# Shaping a minibinder to a CHC2 zinc finger protein

Our target is a CHC2 zinc finger domain-containing protein from Phocaeicola, possibly just one domain of it: MTIDEIKSVSIYQWMQENNYGSGTKRGKNVFYNSPLRSESDPSFVVNTKDNLWHDFGSRDGGNLINLVEKLNPSWSEHQVLSYLENQIREKNLQFNEDYNARIKEEEEEKQQWLEGKCAEREEQLNQEAHCLLQGLHTPEGCSIQSEHLPFHDKCKEE

We start from this 63-residue minibinder: SSEKDEIRRLARELKRRGLFPYYSDEQMVMQFIDDGDPDRRLSDAIDELRDLLAMDDRERRAQ

In silico complex, binder last:
Amino acid sequence: MTIDEIKSVSIYQWMQENNYGSGTKRGKNVFYNSPLRSESDPSFVVNTKDNLWHDFGSRDGGNLINLVEKLNPSWSEHQVLSYLENQIREKNLQFNEDYNARIKEEEEEKQQWLEGKCAEREEQLNQEAHCLLQGLHTPEGCSIQSEHLPFHDKCKEE
Amino acid sequence: SSEKDEIRRLARELKRRGLFPYYSDEQMVMQFIDDGDPDRRLSDAIDELRDLLAMDDRERRAQ
């Protein structure tokens, strides 16, 4: 599995399958007694929409990989990842669909932004070419910089 | 809208405390105003925010 796939595994389900119980659900947040320290009152929060945890006592937070690292501070990154891959298979842990949907939306927004920048750059280059042909009659009316003319690099690679 | 204003106030205070460094101010507010659950009321979000702030207060006093 990739690191990104492991990060997408539901922390909420991981907590249940590792005997931390079902917690106390408040909207998208689930409250637990901290798995990182001994306490009688809840101070650990799992956000099920963003697939992140926060510990109010230790003031730490992160993804599922960070949680396992904190629980096992003597483990290497490879040991943490191998442990999680085995647990995901053994316990049939599922991906967090809200997190995956948000990640997919963010990638689509980045792609749309890049396509928009390419369209803006092409329009700018067309206008600058037009200014070169006509706008040299008014110095303030045309400001063409050479670094703008040869820039099809990122748009072409997609 | 007074409930939304209270949510903004409480969420921004919670974020100002440094507990949720991954969220922008707007993201911090929006997770409580619109979390995608049609059964969740704004008053429930306010209660949650107050409990989170009380939790942080308790942990700071214990230190």

The site is a set of target strands and their loops. Phe31, His54 and Phe56 offer rings to lean against, with Arg26 and Arg59 nearby. The binder reaches them through the loops flanking its second helix and one face of its third helix. Every structure and outcome we will see is a computed prediction, untested by experiment.

## Around the target's Arg26

Round 1 combines D34N, R40F and E48V, and the design is predicted to bind more tightly. In the loop before helix 3, Phe40 trades arginine's hydrogen bond to the target's Arg26 backbone for a resting place against Arg26 and Gly27. On the helix, Val48 stays against Arg26 but gives up glutamate's hydrogen bond to target Asn29. Binder Asn34 adds a backbone hydrogen bond to target Lys49. Nonpolar cover may suit arginine's long stem, though we cannot divide the credit. All three mutations carry forward.

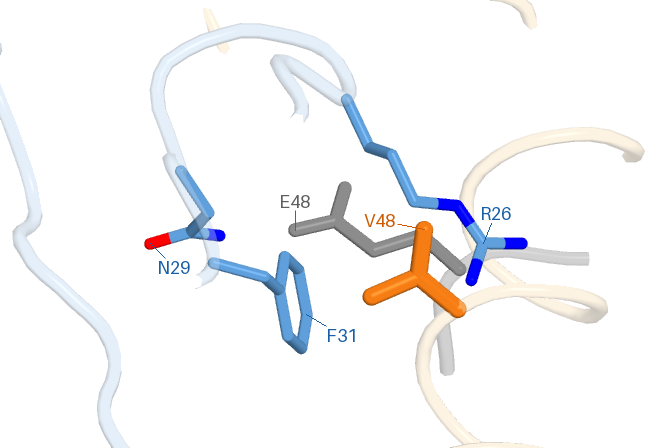
E48V beside target Arg26, Asn29 and Phe31, with the old side chain gray, the new one orange and the target blue. Dashes in these pictures mark polar contacts in a single prediction; the discussion ignores those that don't recur across predictions.

Round 2 tries F40L, which is predicted to destabilize the complex severely. The model can no longer place the binder reliably. Leucine is also hydrophobic, so I infer that the ring's flat shape or reach matters against the target's Arg26 and Gly27. Phe40 stays.

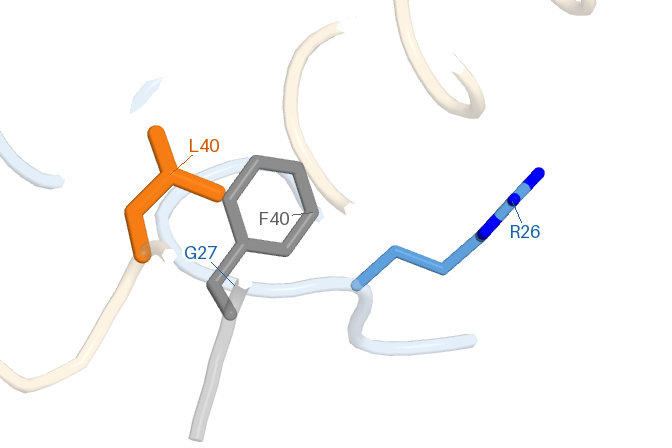
F40L with target Arg26 and Gly27.

With D35Q in round 3, predicted binding is far weaker. Glutamine keeps this loop position's hydrogen bond to the target's Lys28 backbone, but loses touch with Gly27. Aspartate's charge or shortness could matter, and we keep it.

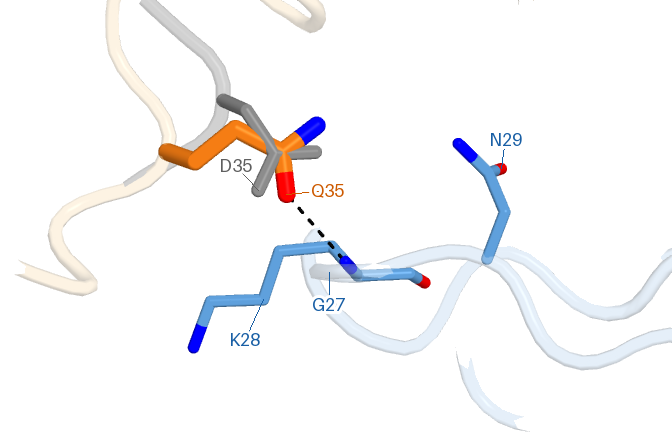
D35Q with target Gly27, Lys28 and Asn29.

## The loop over the target's His54

Round 4 brings L19Y, F20Y and D51T, and the design is predicted to bind more weakly. In the first loop, Tyr19 loses leucine's contact with target Arg59, and Tyr20 loses phenylalanine's with target Phe56. On helix 3, Thr51 touches target Phe31 but replaces a salt bridge to Arg26 with a hydrogen bond. Any of these could contribute, and none is kept.

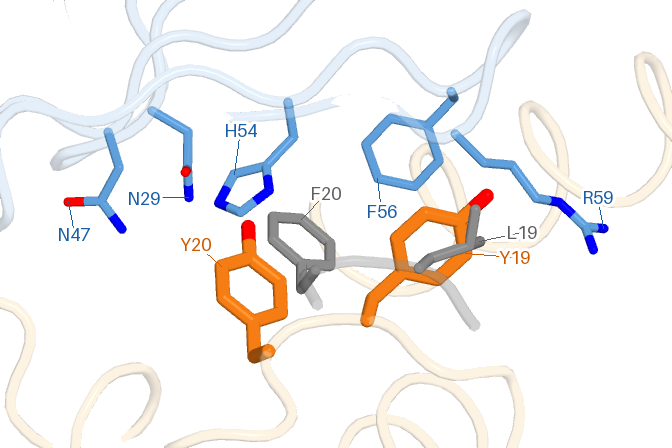
L19Y and F20Y with target Asn29, Asn47, His54, Phe56 and Arg59.

In round 5, Y22I, A54E and M55I together are predicted to stabilize the complex. Tyr22 had hydrogen-bonded to the target's Gly61 backbone. Ile22 instead nestles among target Leu52, His54, Gly61 and Gly62, and its backbone bonds to His54. Neighboring Phe20 now reaches target Val45. On helix 3, Glu54 makes no lasting contact, and Ile55 loses most of methionine's. A snugger loop is the plausible explanation, though it is not tested alone. This becomes the best design so far.

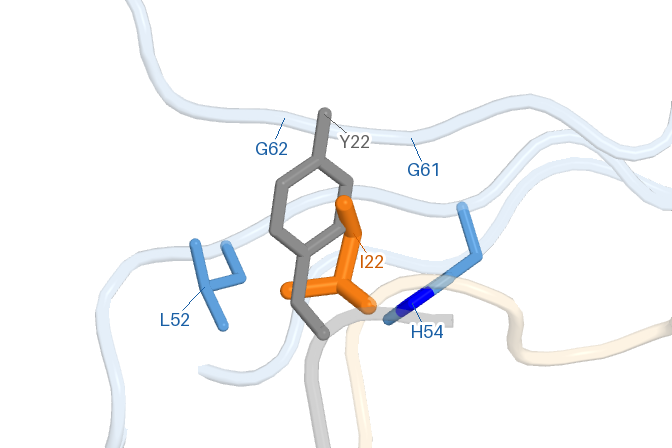
Y22I with target Leu52, His54, Gly61 and Gly62.

## Helix 3 and the loops before it

Round 6 makes A45S, and predicted binding is essentially unchanged. Neither side chain at this helix 3 position engages the target, although binder Gln31 drops its hydrogen bond to target Asn29. We stay with alanine.

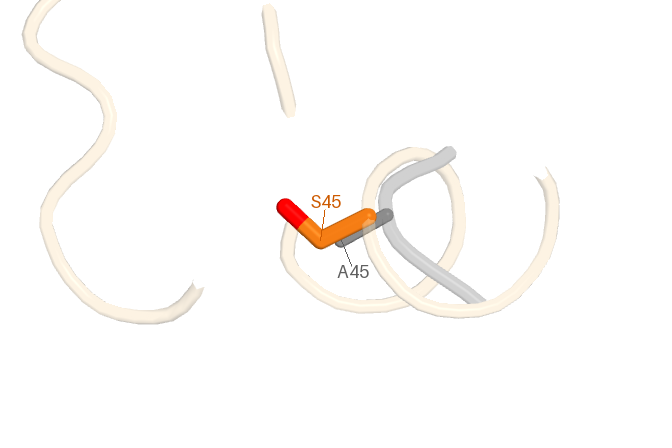
A45S, with no target residue close enough to draw.

D35E, in round 7, is predicted to destabilize the complex greatly. Glutamate preserves the charge and the contacts with target Gly27 and Lys28, so local contacts do not explain this. Farther off, binder Phe20 leaves target Val45, and Pro21 leaves His54 and Arg59. Since glutamine also fared badly, the extra length may be the problem. Asp35 remains.

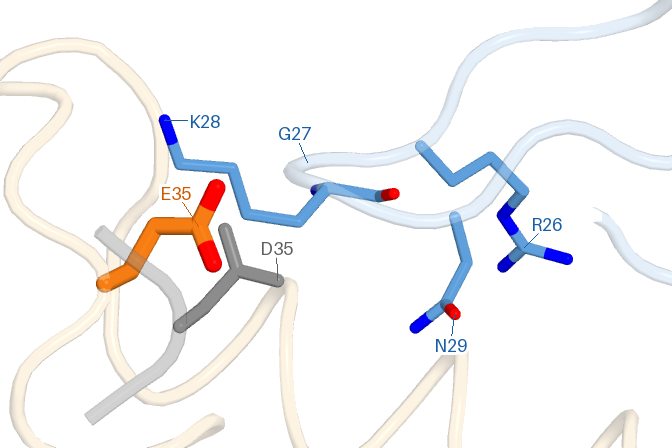
D35E with target Arg26, Gly27, Lys28 and Asn29.

Round 8 combines Y23V, F40W and E59K, for a design predicted to bind far more weakly. No dependable arrangement emerges, so we can only reason from the old contacts. Valine cannot make Tyr23's hydrogen bonds to target Asn47 and Asp50, and tryptophan may overfill Phe40's place. Lys59 could relieve repulsion from target Glu39, but brings a positive charge toward the target's arginines. We discard all three.

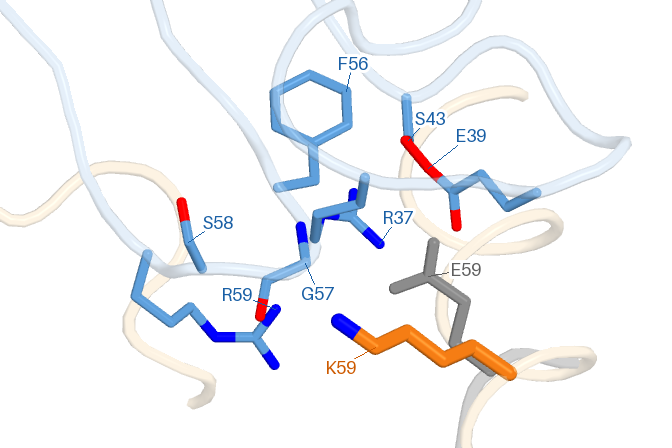
E59K, laid onto the earlier design's pose, with target Arg37, Glu39, Phe56 and Arg59.

For round 9 we have Y23W, D47E and D56N, and again the complex is predicted to be strongly destabilized. The binder's position is too uncertain to read. Tryptophan lacks Tyr23's hydroxyl, and Asn56 cannot keep the helix 3 salt bridge to target Arg59. Binder Asp47 only grazed target Arg26, making it a less obvious suspect. The set is dropped.

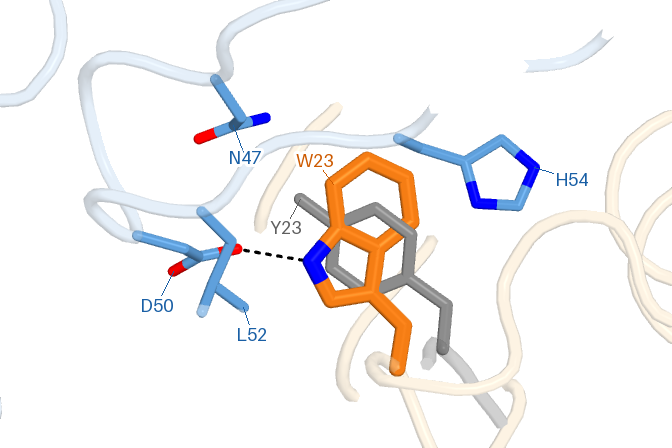
Y23W with target Asn47, Asp50, Leu52 and His54.

Round 10 introduces L19T, D37E and R58Q. Predicted binding is much weaker, and the binder docks differently. Thr19 loses leucine's hold on target Phe56 and Arg59. Loop residue 37 moves from target Gly27 to His54, while residue 58 on helix 3 exchanges a salt bridge to target Asp41 for a hydrogen bond to Arg26. These new partners reflect the whole binder moving, so they say little about each mutation. None carries forward.

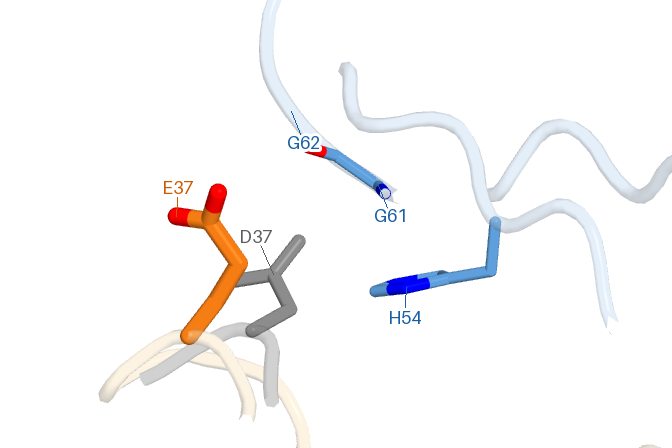
D37E, with the old binder laid onto the new pose, beside target His54, Gly61 and Gly62.

## Across the target's strands

I22M, Q31L and R58D, in round 11, are predicted to destabilize the complex sharply, leaving no trustworthy placement. On helix 2, leucine cannot replace Gln31's hydrogen bonds to target Asn29 and Asn47. Asp58 would face target Asp41 with a like charge, and flexible methionine may fit Ile22's niche less well. The cause is unresolved, and we set them aside.

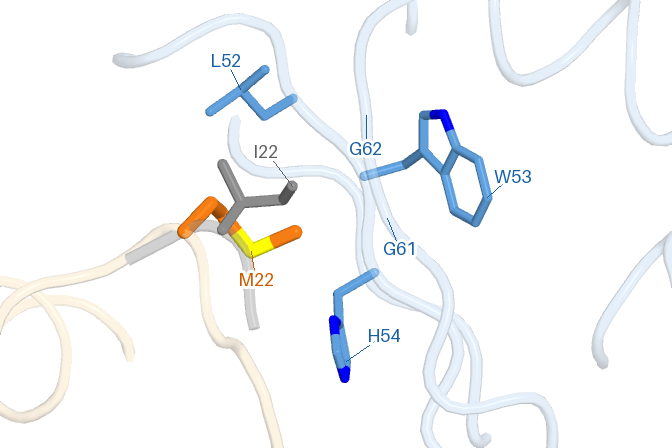
I22M with target Leu52, His54, Gly61 and Gly62.

Round 12 tries R17Y, I22L and D47Q, and the design is predicted to bind about as tightly as the best design so far. Leu22 reproduces isoleucine's contacts. On helix 1, residue 17 bonds to target Arg59 through backbone, which tyrosine preserves, and Gln47 still only brushes target Arg26. These positions appear tolerant, but we adopt nothing.

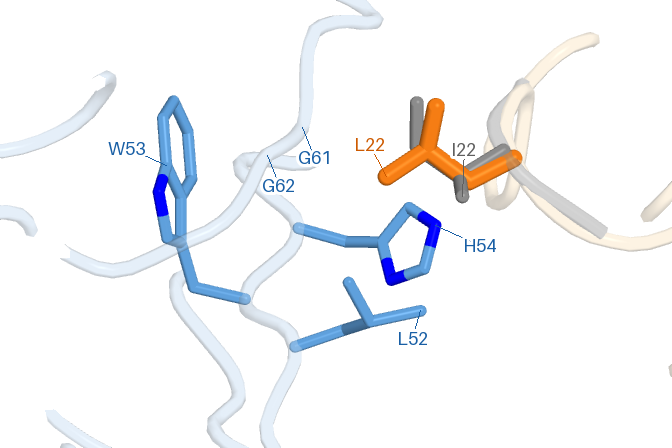
I22L with target Leu52, His54, Gly61 and Gly62.

With R17H, D35E and E59L in round 13, the design is predicted to bind more weakly. His17 and Glu35 retain their predecessors' contacts, though binder Asp37 leaves target Gly27. Leu59 removes the like charge near target Glu39 and leans on Phe56. The setback is smaller than with D35E alone, so the other mutations may partly compensate. We keep none.

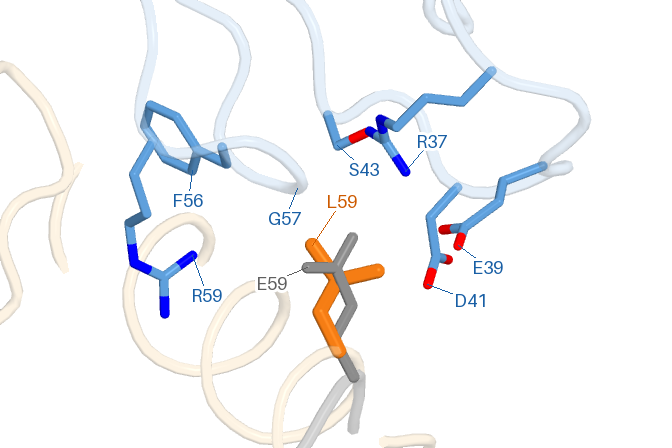
E59L with target Arg37, Glu39, Phe56 and Arg59.

Round 14 joins P21A, Q31S and V48T, and predicted binding is far weaker. The binder shifts. Ala21 loses proline's contacts with target His54, Arg59 and Asp60. Shorter Ser31 bonds to target Asn47 and Asp50 but no longer Asn29, and polar Thr48 slips off target Phe31 and hardly meets Arg26. Fresh backbone bonds to target Lys49 apparently cannot compensate, and the set is dropped.

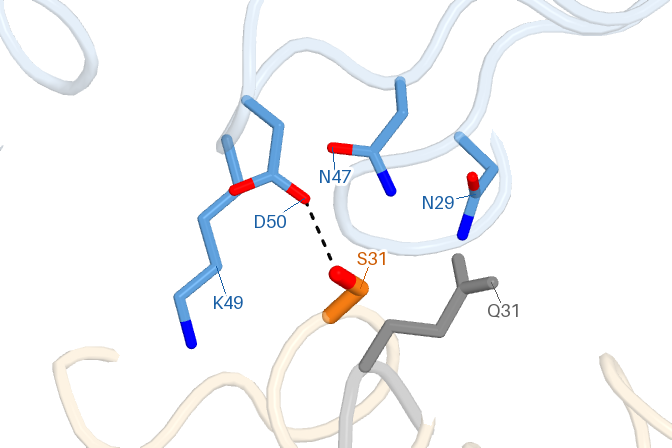
Q31S with target Asn29, Asn47, Lys49 and Asp50.

In round 15, F20Y, P21R and N34L are predicted to destabilize the complex heavily. Arg21 gains a salt bridge to target Asp60 and a hydrogen bond to the Arg59 backbone. Yet Tyr20 only skims target Val45, His54 and Phe56, and binder residues 22 and 34 lose their backbone bonds. As in round 4, an added hydroxyl at position 20 accompanies looser packing, though other mutations cloud both cases. We leave these behind.

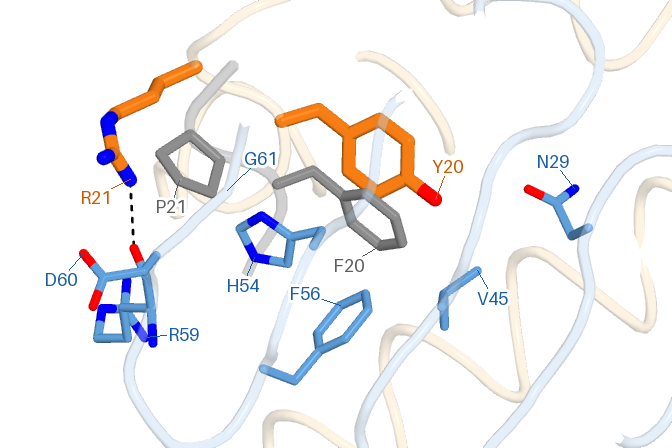
P21R and F20Y with target Val45, His54, Phe56, Arg59 and Asp60.

## Helix 3 against the target's Phe31

Round 16 is V48A alone, and the design is predicted to bind far more weakly. The model finds no convincing way to seat it. Valine lies against target Arg26 and Phe31, both of which the original glutamate also reached, and alanine is probably too small to fill that space. Val48 stays.

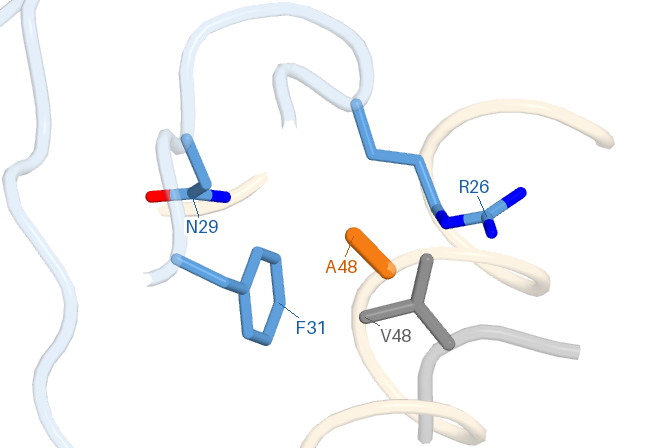
V48A with target Arg26, Asn29 and Phe31.

Round 17 makes L52M, which is predicted to stabilize the complex. Binder Met52 touches target Phe31 and Phe56, as leucine did, but nearby Ile55 now settles against Phe31, Ser43 and Phe56. Methionine's flexibility may let the helix seat better on these rings. The gain comes even though binder Ile22 and Tyr23 lose their hydrogen bonds to target His54 and Asn47, respectively. We keep it.

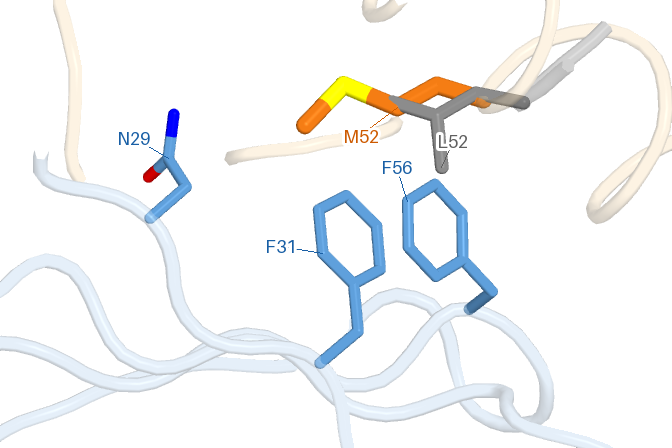
L52M with target Asn29, Phe31 and Phe56.

## What the target wants

The best design overall carries Y22I, D34N, R40F, E48V, L52M, A54E and M55I. It has a confidently modelled interface and is predicted to bind far more tightly than the start: SSEKDEIRRLARELKRRGLFPIYSDEQMVMQFINDGDPDFRLSDAIDVLRDMLEIDDRERRAQ

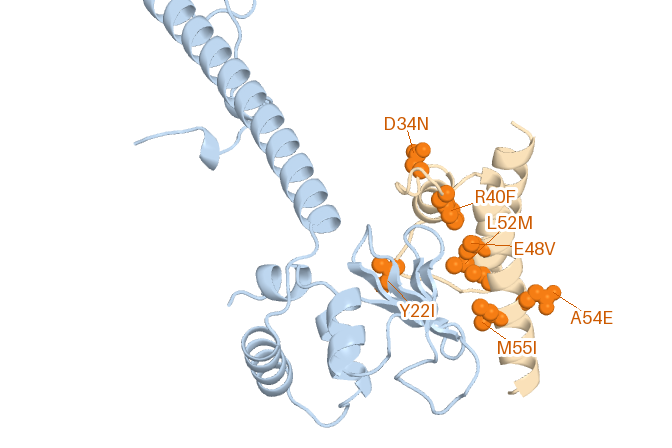
The final complex, with the target pale blue, the binder pale orange and side chains that differ from the start as orange spheres.

The predictions favor well-fitted nonpolar side chains on the target's strands. Single mutations give the clearest evidence: phenylalanine over leucine at binder position 40 against target Arg26 and Gly27, valine over alanine at 48 against Arg26 and Phe31, and methionine over leucine at 52 against Phe31 and Phe56. Position 35 favors a short aspartate beside the target's Lys28.

Grouped mutations suggest, less firmly, keeping Leu19, Phe20 and Pro21 in the first loop, with isoleucine or leucine at 22. They also support hydrogen-bonding side chains at Tyr23 and Gln31, and acidic Asp51 and Asp56 opposite the target's Arg26 and Arg59. Binder positions 17, 45 and 47 look more forgiving.

The predictions argue against lengthening residue 35, shrinking 40 or 48, and giving up close packing for the sake of an extra polar bond.